# Shaping a minibinder against a VOC domain protein

The starting design is a 70-residue helical minibinder, set against a VOC domain-containing protein from Gammaproteobacteria.

Target: MTTEASQMEASPTIDRVHHLAFVVADLNRAVARFERLLGIKVGERGPVPSRGAEVAIFRLANMNLEVVAPVAADSELHRHLKEHGEGFYHIGFGVDDVERTYSELVARGVDMVSSPYSTYKDWRISYFREPLLGEVRMHIIDAASD

Starting design: SSEKEEEEVLKKAKAMLEEAEKEGIPGAKEVYAVFLQLLKNEKPEDPQKAFAIFQDLYDAAKDGSFPFLV

Backbone model:
């Protein structure tokens, strides 16, 4: 048994993509487009009250596609659409334990927006403050139910 | 008491929301809605943890680094 393997037991390794998220103006139209072009079926839909939005999730074999549309007329998501249009929004990186990964990232000097918190259902997330590249945003996610 | 602590953080958060709206900070209502969700859906060790997360999200919205909307 190697000494280095023992000393690296608590790696802050991000080893998977949990989802890619898209913001759209009309959820029904977008879902129909995903289903037609990709030959897939929506897996679930539900409200995201804290964002004044509704989400549709497509479950692929190895990750999810997440499509979010505003429902509230004066939401921040609606303002985003007016300024930037529809499109790709962020990456959610899957981890086994979001609290541990958060602590390890902070210990390495990575600037995180906050400690982990619940968002949609039992998903717990923490955003990186800095974009990955350009305006691509990202967060870590711990989603026991998916 | 835990009930008293909850009342205190709610009062603070509501005052912060009102100030943020006066100053036109994007996403203030959404950040406040997340805070209310944390109070409802979590049994945090205390309401102080929910408030600490709210404070962090609020500061990120204020300085333009809240990734969802700013």
């Amino acid at each position: 048994m190697t000494t280095e393997a023992s000393q690296m037991e608590a790696s802050p390794t991000i080893d998977r993509v949990h989802h890619l998220a898209f913001v759209v103006a009309d959820l029904n139209r977008a879902v129909a487009r995903f289903e037609r072009l990709l030959g897939i079926k929506v897996g679930e839909r539900g409200p995201v009250p804290s964002r004044g939005a509704e989400v549709a999730i497509f479950r692929l074999a190895n990750m999810n596609l997440e499509v979010v549309a505003p429902v509230a007329a004066d939401s921040e998501l609606h303002r985003h659409l007016k300024e930037h249009g529809e499109g790709f929004y962020h990456i959610g990186f899957g981890v086994d334990d979001v609290e541990r990964t958060y602590s390890e990232l902070v210990a390495r000097g990575v600037d995180m927006v906050s400690s982990p918190y619940s968002t949609y259902k039992d998903w717990r997330i923490s955003y990186f403050r800095e974009p990955l590249l350009g305006e691509v945003r990202m967060h870590i996610i711990d989603a026991a139910s998916d | 008491s835990s009930e008293k602590e909850e009342e205190e953080v709610l009062k603070k958060a509501k005052a912060m929301l009102e100030e943020a709206e006066k100053e036109g900070i994007p996403g203030a209502k959404e950040v406040y809605a997340v805070f209310l969700q944390l109070l409802k859906n979590e049994k945090p060790e205390d309401p102080q943890k929910a408030f600490a997360i709210f404070q962090d999200l609020y500061d990120a919205a204020k300085d333009g680094s809240f990734p969802f909307l700013v």

The binder's second helix runs past target E76, S50 and T119. Binder L38, together with I53 and L57 of the third helix, rests against target Y117, while binder D63 forms a salt bridge with target R129. The binder's C-terminal tail reaches target L77, Y127 and R137.

All complexes here are models, so every structure and binding outcome is a prediction rather than a measurement.

## G27->S/E30->D

How does the starting design fare with serine just before its second helix and a shorter acid within it?

Result: The new design is superior by the score and is carried forward. Like the glutamate, D30 hydrogen-bonds to the backbone of target E76, but it adds a salt bridge with target R79. That pairing may outweigh both its closeness to the acidic E76 and the loss of G27's hydrogen bond, though the two mutations are not separated.

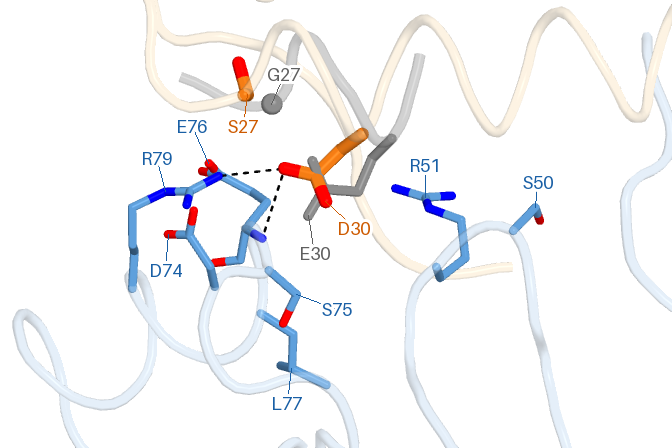
E30->D and G27->S near target S75, E76 and R79, with old side chains gray, new ones orange and target residues blue. Throughout, dashed lines are the polar contacts of just the one model drawn; some don't hold up in repeat predictions, and the text doesn't count them.

## E42->F/I53->M

What follows from an aromatic ring in a binder loop and methionine in the third helix?

Result: By the score, this design is far inferior to the best so far. E42 only grazed target S118, and I53 lay against target Y117. The variant has no reliable pose, so contacts cannot show which mutation matters.

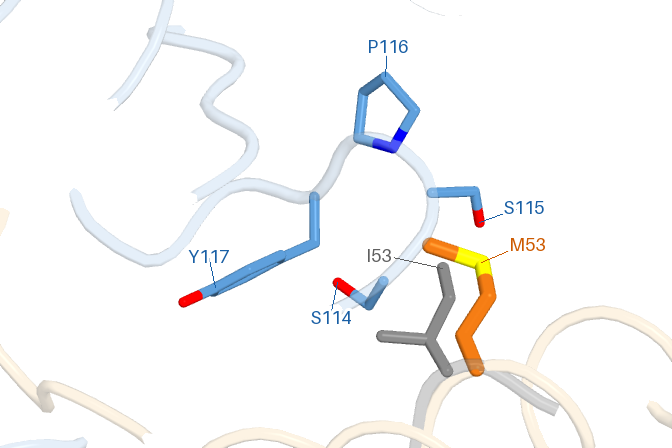
I53->M beside target P116 and Y117.

## L57->T/L69->N

Can two binder leucines give way to polar residues?

Result: The design proves far inferior, and no dependable placement emerges. In the best design so far, L57 meets target Y117 and L69 nestles among target V23, V68, Y89 and H90. Polar groups probably suit these largely nonpolar surfaces poorly.

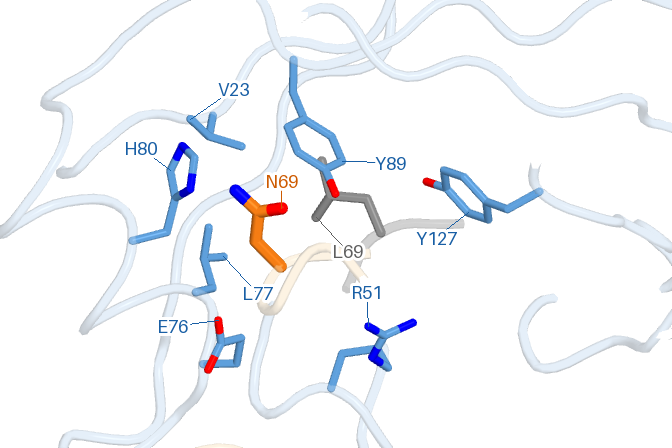
L69->N, laid onto the earlier design's pose, near target V23, Y89 and Y127.

## V34->N/Q37->T/I53->Y/S65->Q

What happens when two helices and the tail change together?

Result: The score marks the combination as far inferior. N34 adds hydrogen bonds to the backbone of target S50 and G52, and Y53 adds one to target R51. However, position 37 moves from target S50 and T119 to P49, position 65 loses its backbone bond to target R137, and binder L38 leaves target Y117. The new bonds apparently fail to offset the rearrangement.

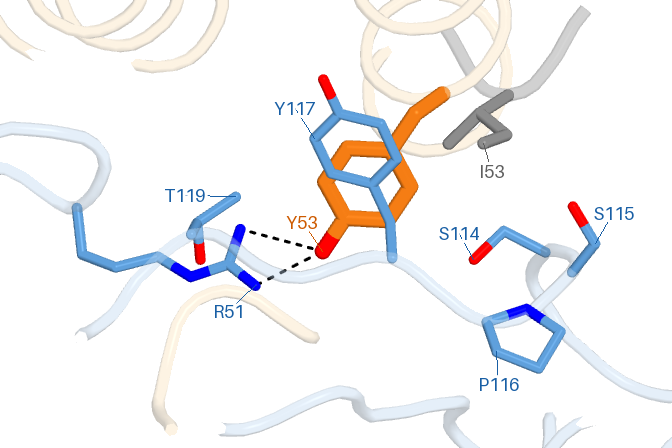
I53->Y among target R51, S114, Y117 and T119.

## L69->V

How does a smaller hydrophobic residue do in the tail?

Result: Valine is inferior here by the score. Leucine's contacts with target V23, V68, Y89 and H90 and its backbone bond to Y127 give way to a backbone bond to target R51. In this version of the tail, the shorter side chain seems unable to fill the same pocket.

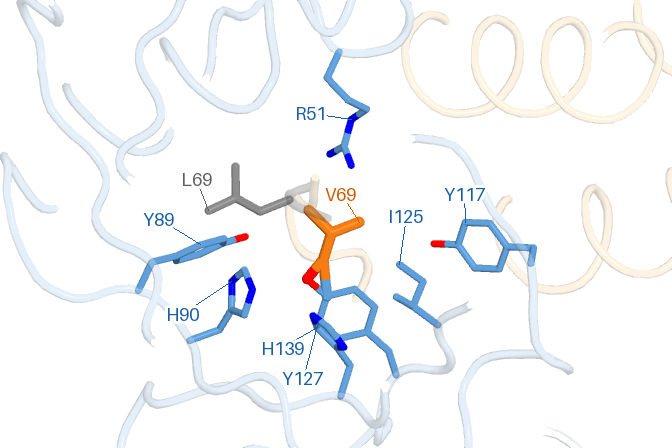
L69->V near target R51, Y89, H90 and Y127.

## F68->W/L69->R

What about a larger ring followed by a positive charge?

Result: This pair is far inferior to the best design so far. W68 keeps phenylalanine's contacts with target E76 and Y89 but loses L77 and H80. R69 leaves leucine's pocket for target E76, plausibly because a charge is costly to bury, although either mutation could contribute.

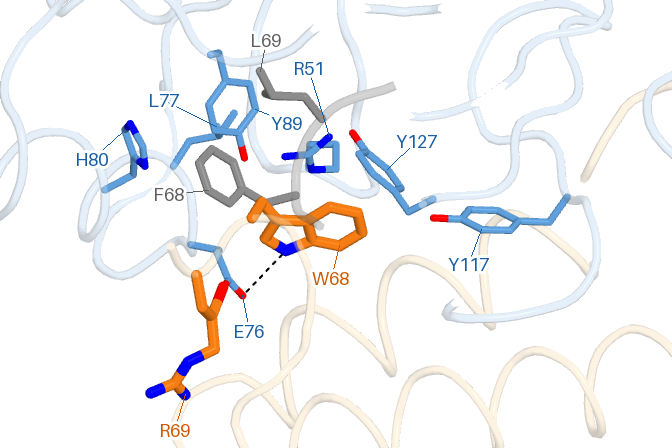
F68->W and L69->R near target R51, E76, L77 and Y89.

## A60->K

Does a long, basic side chain suit this spot on the third helix?

Result: Lysine makes the design far inferior by the score. Alanine scarcely reached target V113 and R129, whereas K60 lies against both and hydrogen-bonds to the V113 backbone. It also puts a positive charge beside R129, and that repulsion may outweigh the added contact.

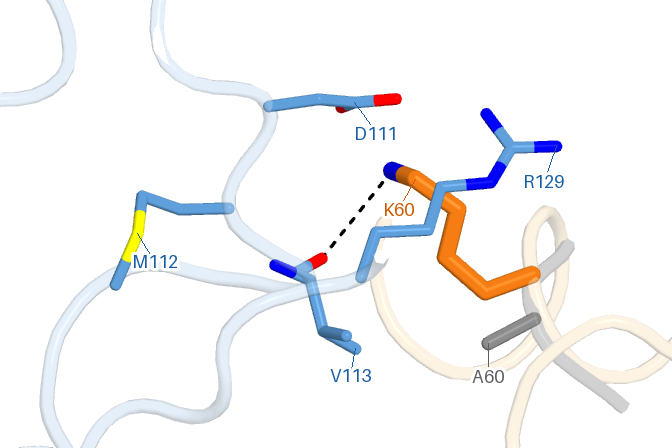
A60->K beside target V113 and R129.

## Q37->D

What comes of trading an amide for a shorter acid on the second helix?

Result: The score rates the design superior, and D37 joins S27 and D30 in the best design so far. Glutamine touched target S50 and T119, while aspartate keeps only S50. Binder V70 picks up T119, and binder K49 approaches the like-charged target R124. These contacts do not clearly explain the gain.

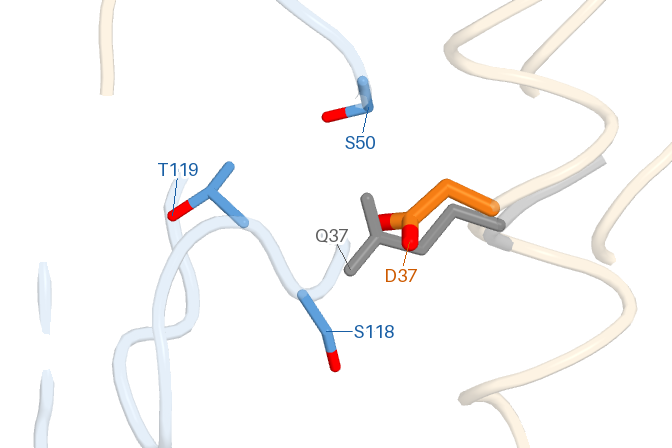
Q37->D near target S50, S118 and T119.

## F68->P

How does the tail respond to proline in place of an aromatic ring?

Result: The two designs are about level by the score, so F68 stays. Proline retains contact with target E76 and L77 but gives up H80 and Y89. The large ring appears dispensable, perhaps because a stiffer backbone compensates.

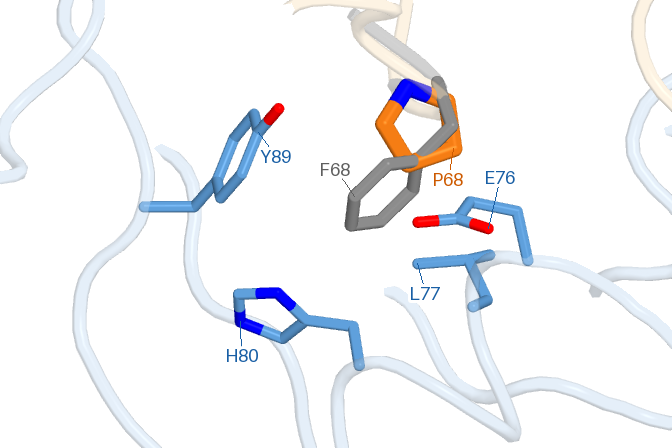
F68->P near target E76, L77, H80 and Y89.

## F66->M

Can methionine stand in for the tail's other phenylalanine?

Result: The methionine design is inferior. F66 rests on target E76, while M66 merely brushes target Y89 and R137. A flat, rigid ring may hold this contact better than a flexible chain does.

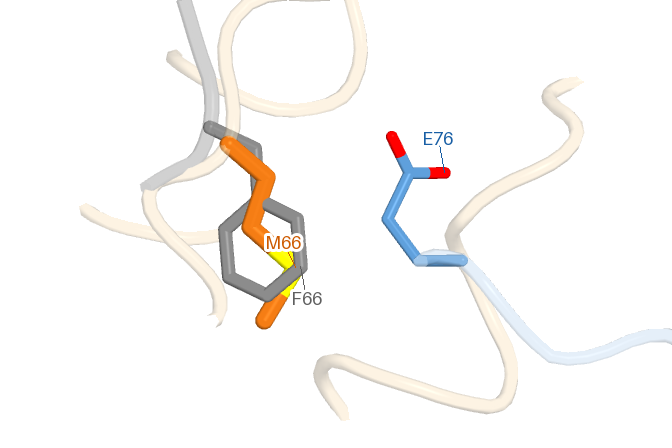
F66->M beside target E76.

## D30->S/E42->S/F68->R/V70->I

What is the effect of two serines for two acids, with arginine and isoleucine in the tail?

Result: Together they are far inferior by the score. S30 loses the salt bridge with target R79, and S42 the bond to the target S118 backbone. R68 trades target E76, L77 and H80 for the like-charged R137, and I70 leaves target T119, Y120 and W123. Binder D63 also loses its bridge to target R129, so no single cause stands out.

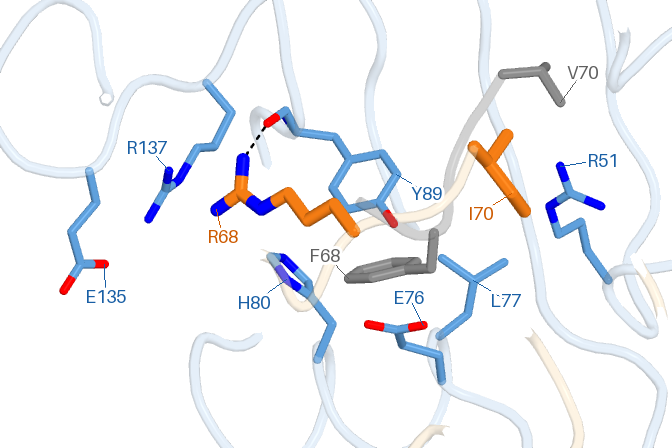
V70->I and F68->R near target R51, Y89 and R137.

## D30->T

How does a small, neutral hydroxyl side chain compare with aspartate?

Result: Threonine is inferior to aspartate by the score. It hydrogen-bonds to target E76 but loses the contact with S75 and the salt bridge with R79. As the only mutation, it suggests that the R79 pairing is worth more than relief from the like charge of E76.

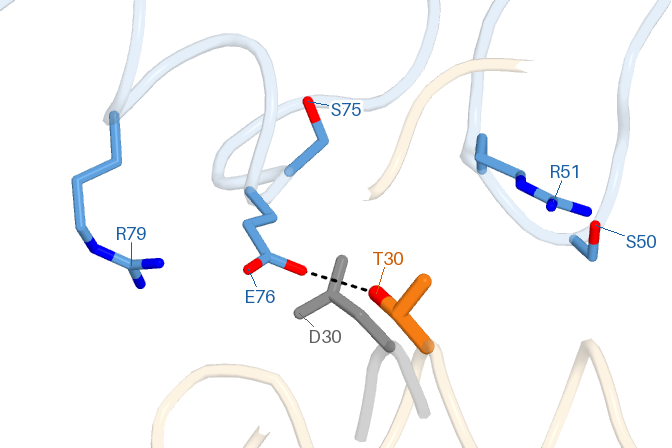
D30->T near target S75, E76 and R79.

## P26->K/S27->G/D30->E/E42->Q

What if positions 27 and 30 revert while two loop residues also change?

Result: The design comes out inferior. K26 lacks proline's backbone bond to target R79, and E30 does not form aspartate's salt bridge with it. G27 regains its bond to target E76, and Q42 keeps the one to the target S118 backbone. Losing hold of R79 is a plausible cause, though it is not isolated.

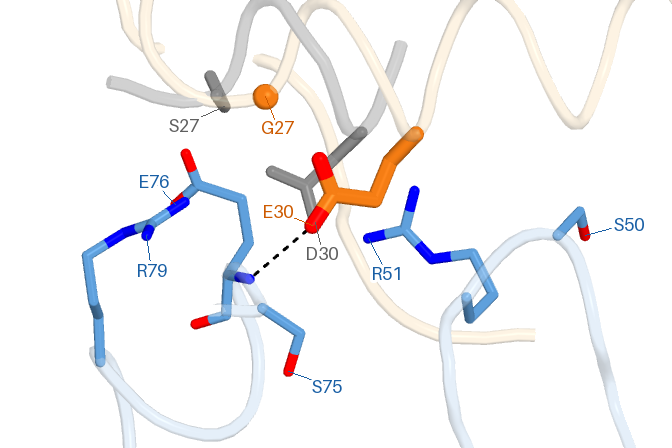
D30->E and S27->G near target R51, E76 and R79.

## A33->N/S65->T/F68->P/L69->V

How do proline and valine fare side by side, along with asparagine at 33 and threonine at 65?

Result: This design is superior by the score, and all four mutations are carried forward. N33 settles against target S50, which alanine hardly reached, and T65 adds a hydrogen bond to target R129. P68 shifts from phenylalanine's site onto target H90, Y127 and R137, keeping Y89 and making backbone bonds to R51 and Y127. V69 now fits among target V48, R51, V68 and L77.

Alone, F68->P was level and L69->V inferior. The combination seems to reseat the tail so that valine finds a suitable pocket, but no one mutation can be credited.

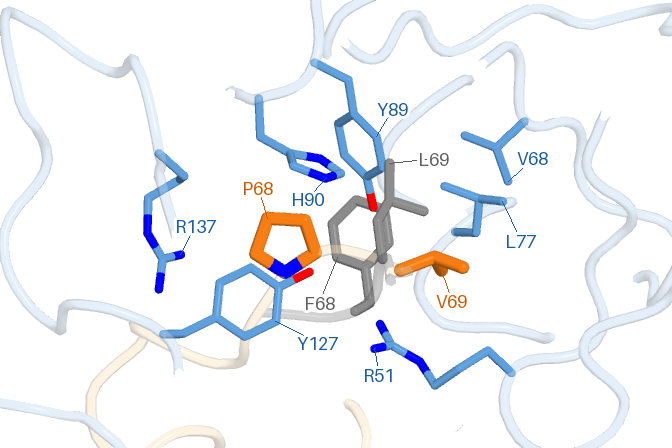
L69->V and F68->P among target R51, V68, L77, Y89 and Y127.

## V34->L/I53->M

What do two swaps between hydrophobic residues do on the helices?

Result: They leave the design inferior to the best so far. M53 touches target Y117 as isoleucine did, while position 34 moves from target R51 to Y117. Binder N33 loses target S50, and binder K49 loses its salt bridge with target E99, hinting that the helices have shifted.

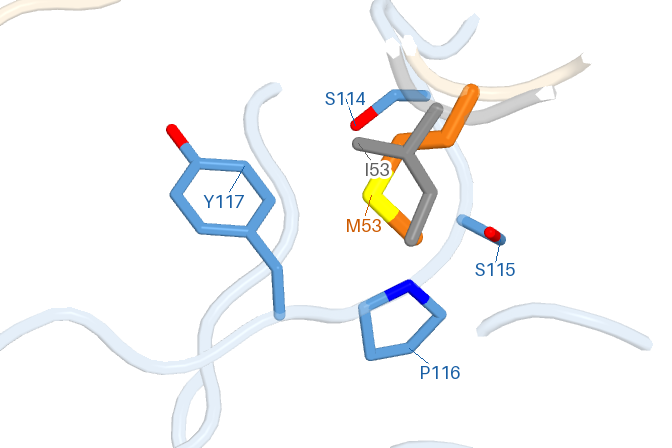
I53->M beside target P116 and Y117.

## N33->A/L38->F/K49->A/D56->S

How does the design respond to three smaller side chains and one larger one?

Result: By the score it is far inferior, and its position on the target is uncertain. Previously, N33 met target S50, L38 met Y117, K49 paired with E99 and D56 touched S114. Without a trustworthy pose, the individual effects remain unknown.

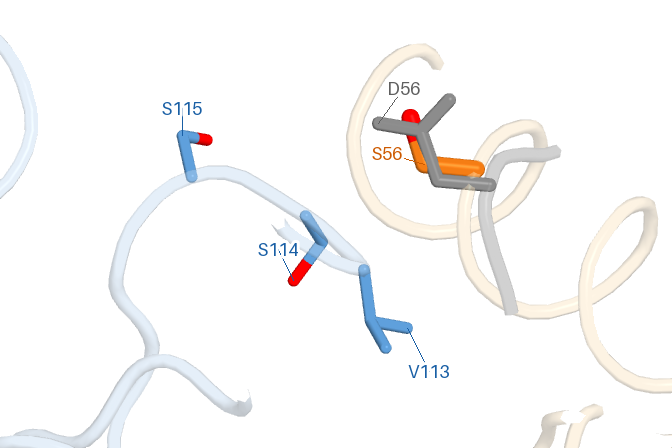
D56->S near target V113, S114 and S115.

## The best design overall

The best design carries G27->S/E30->D/A33->N/Q37->D/S65->T/F68->P/L69->V. It is far superior to the start by the score, and its interface is predicted with confidence.

Final design: SSEKEEEEVLKKAKAMLEEAEKEGIPSAKDVYNVFLDLLKNEKPEDPQKAFAIFQDLYDAAKDGTFPPVV

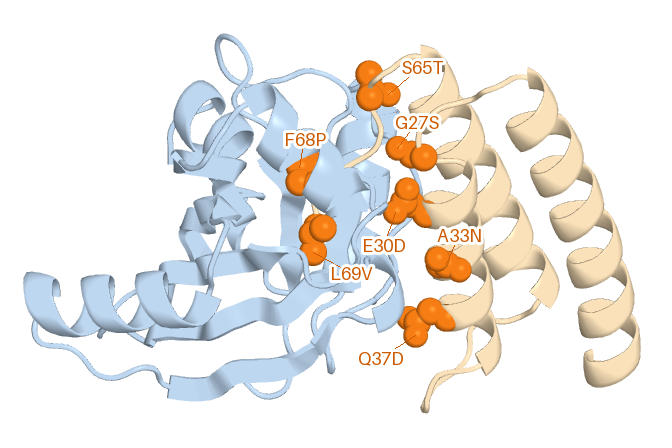
The whole final complex, with the target pale blue, the binder pale orange and side chains that differ from the start as orange spheres.

## What this target wants from a binder

The predictions favor aspartate at binder position 30, paired with target R79, and short polar side chains at 33 and 37 against target S50. Binder V34 lies on target R51, while the aliphatic L38, I53 and L57 gather around target Y117. These four were changed only in combinations, so their individual importance is less certain. Near target R129, the favored arrangement is a small residue at binder 60, an acid at 63 and a hydroxyl at 65.

The tail is best treated as a unit, with an aromatic ring at 66, proline at 68 and compact hydrophobic residues at 69 and 70. Its backbone hydrogen-bonds to target H19, R51, Y89, H90, Y127, R137 and H139. Leucine suits position 69 in the earlier tail, and valine is favored only with the accompanying mutations.

The models argue against a positive charge at binder 60, against losing the R79 salt bridge and, more tentatively, against polar or charged side chains at 57 and 69. Extra contacts alone do not ensure stronger predicted binding.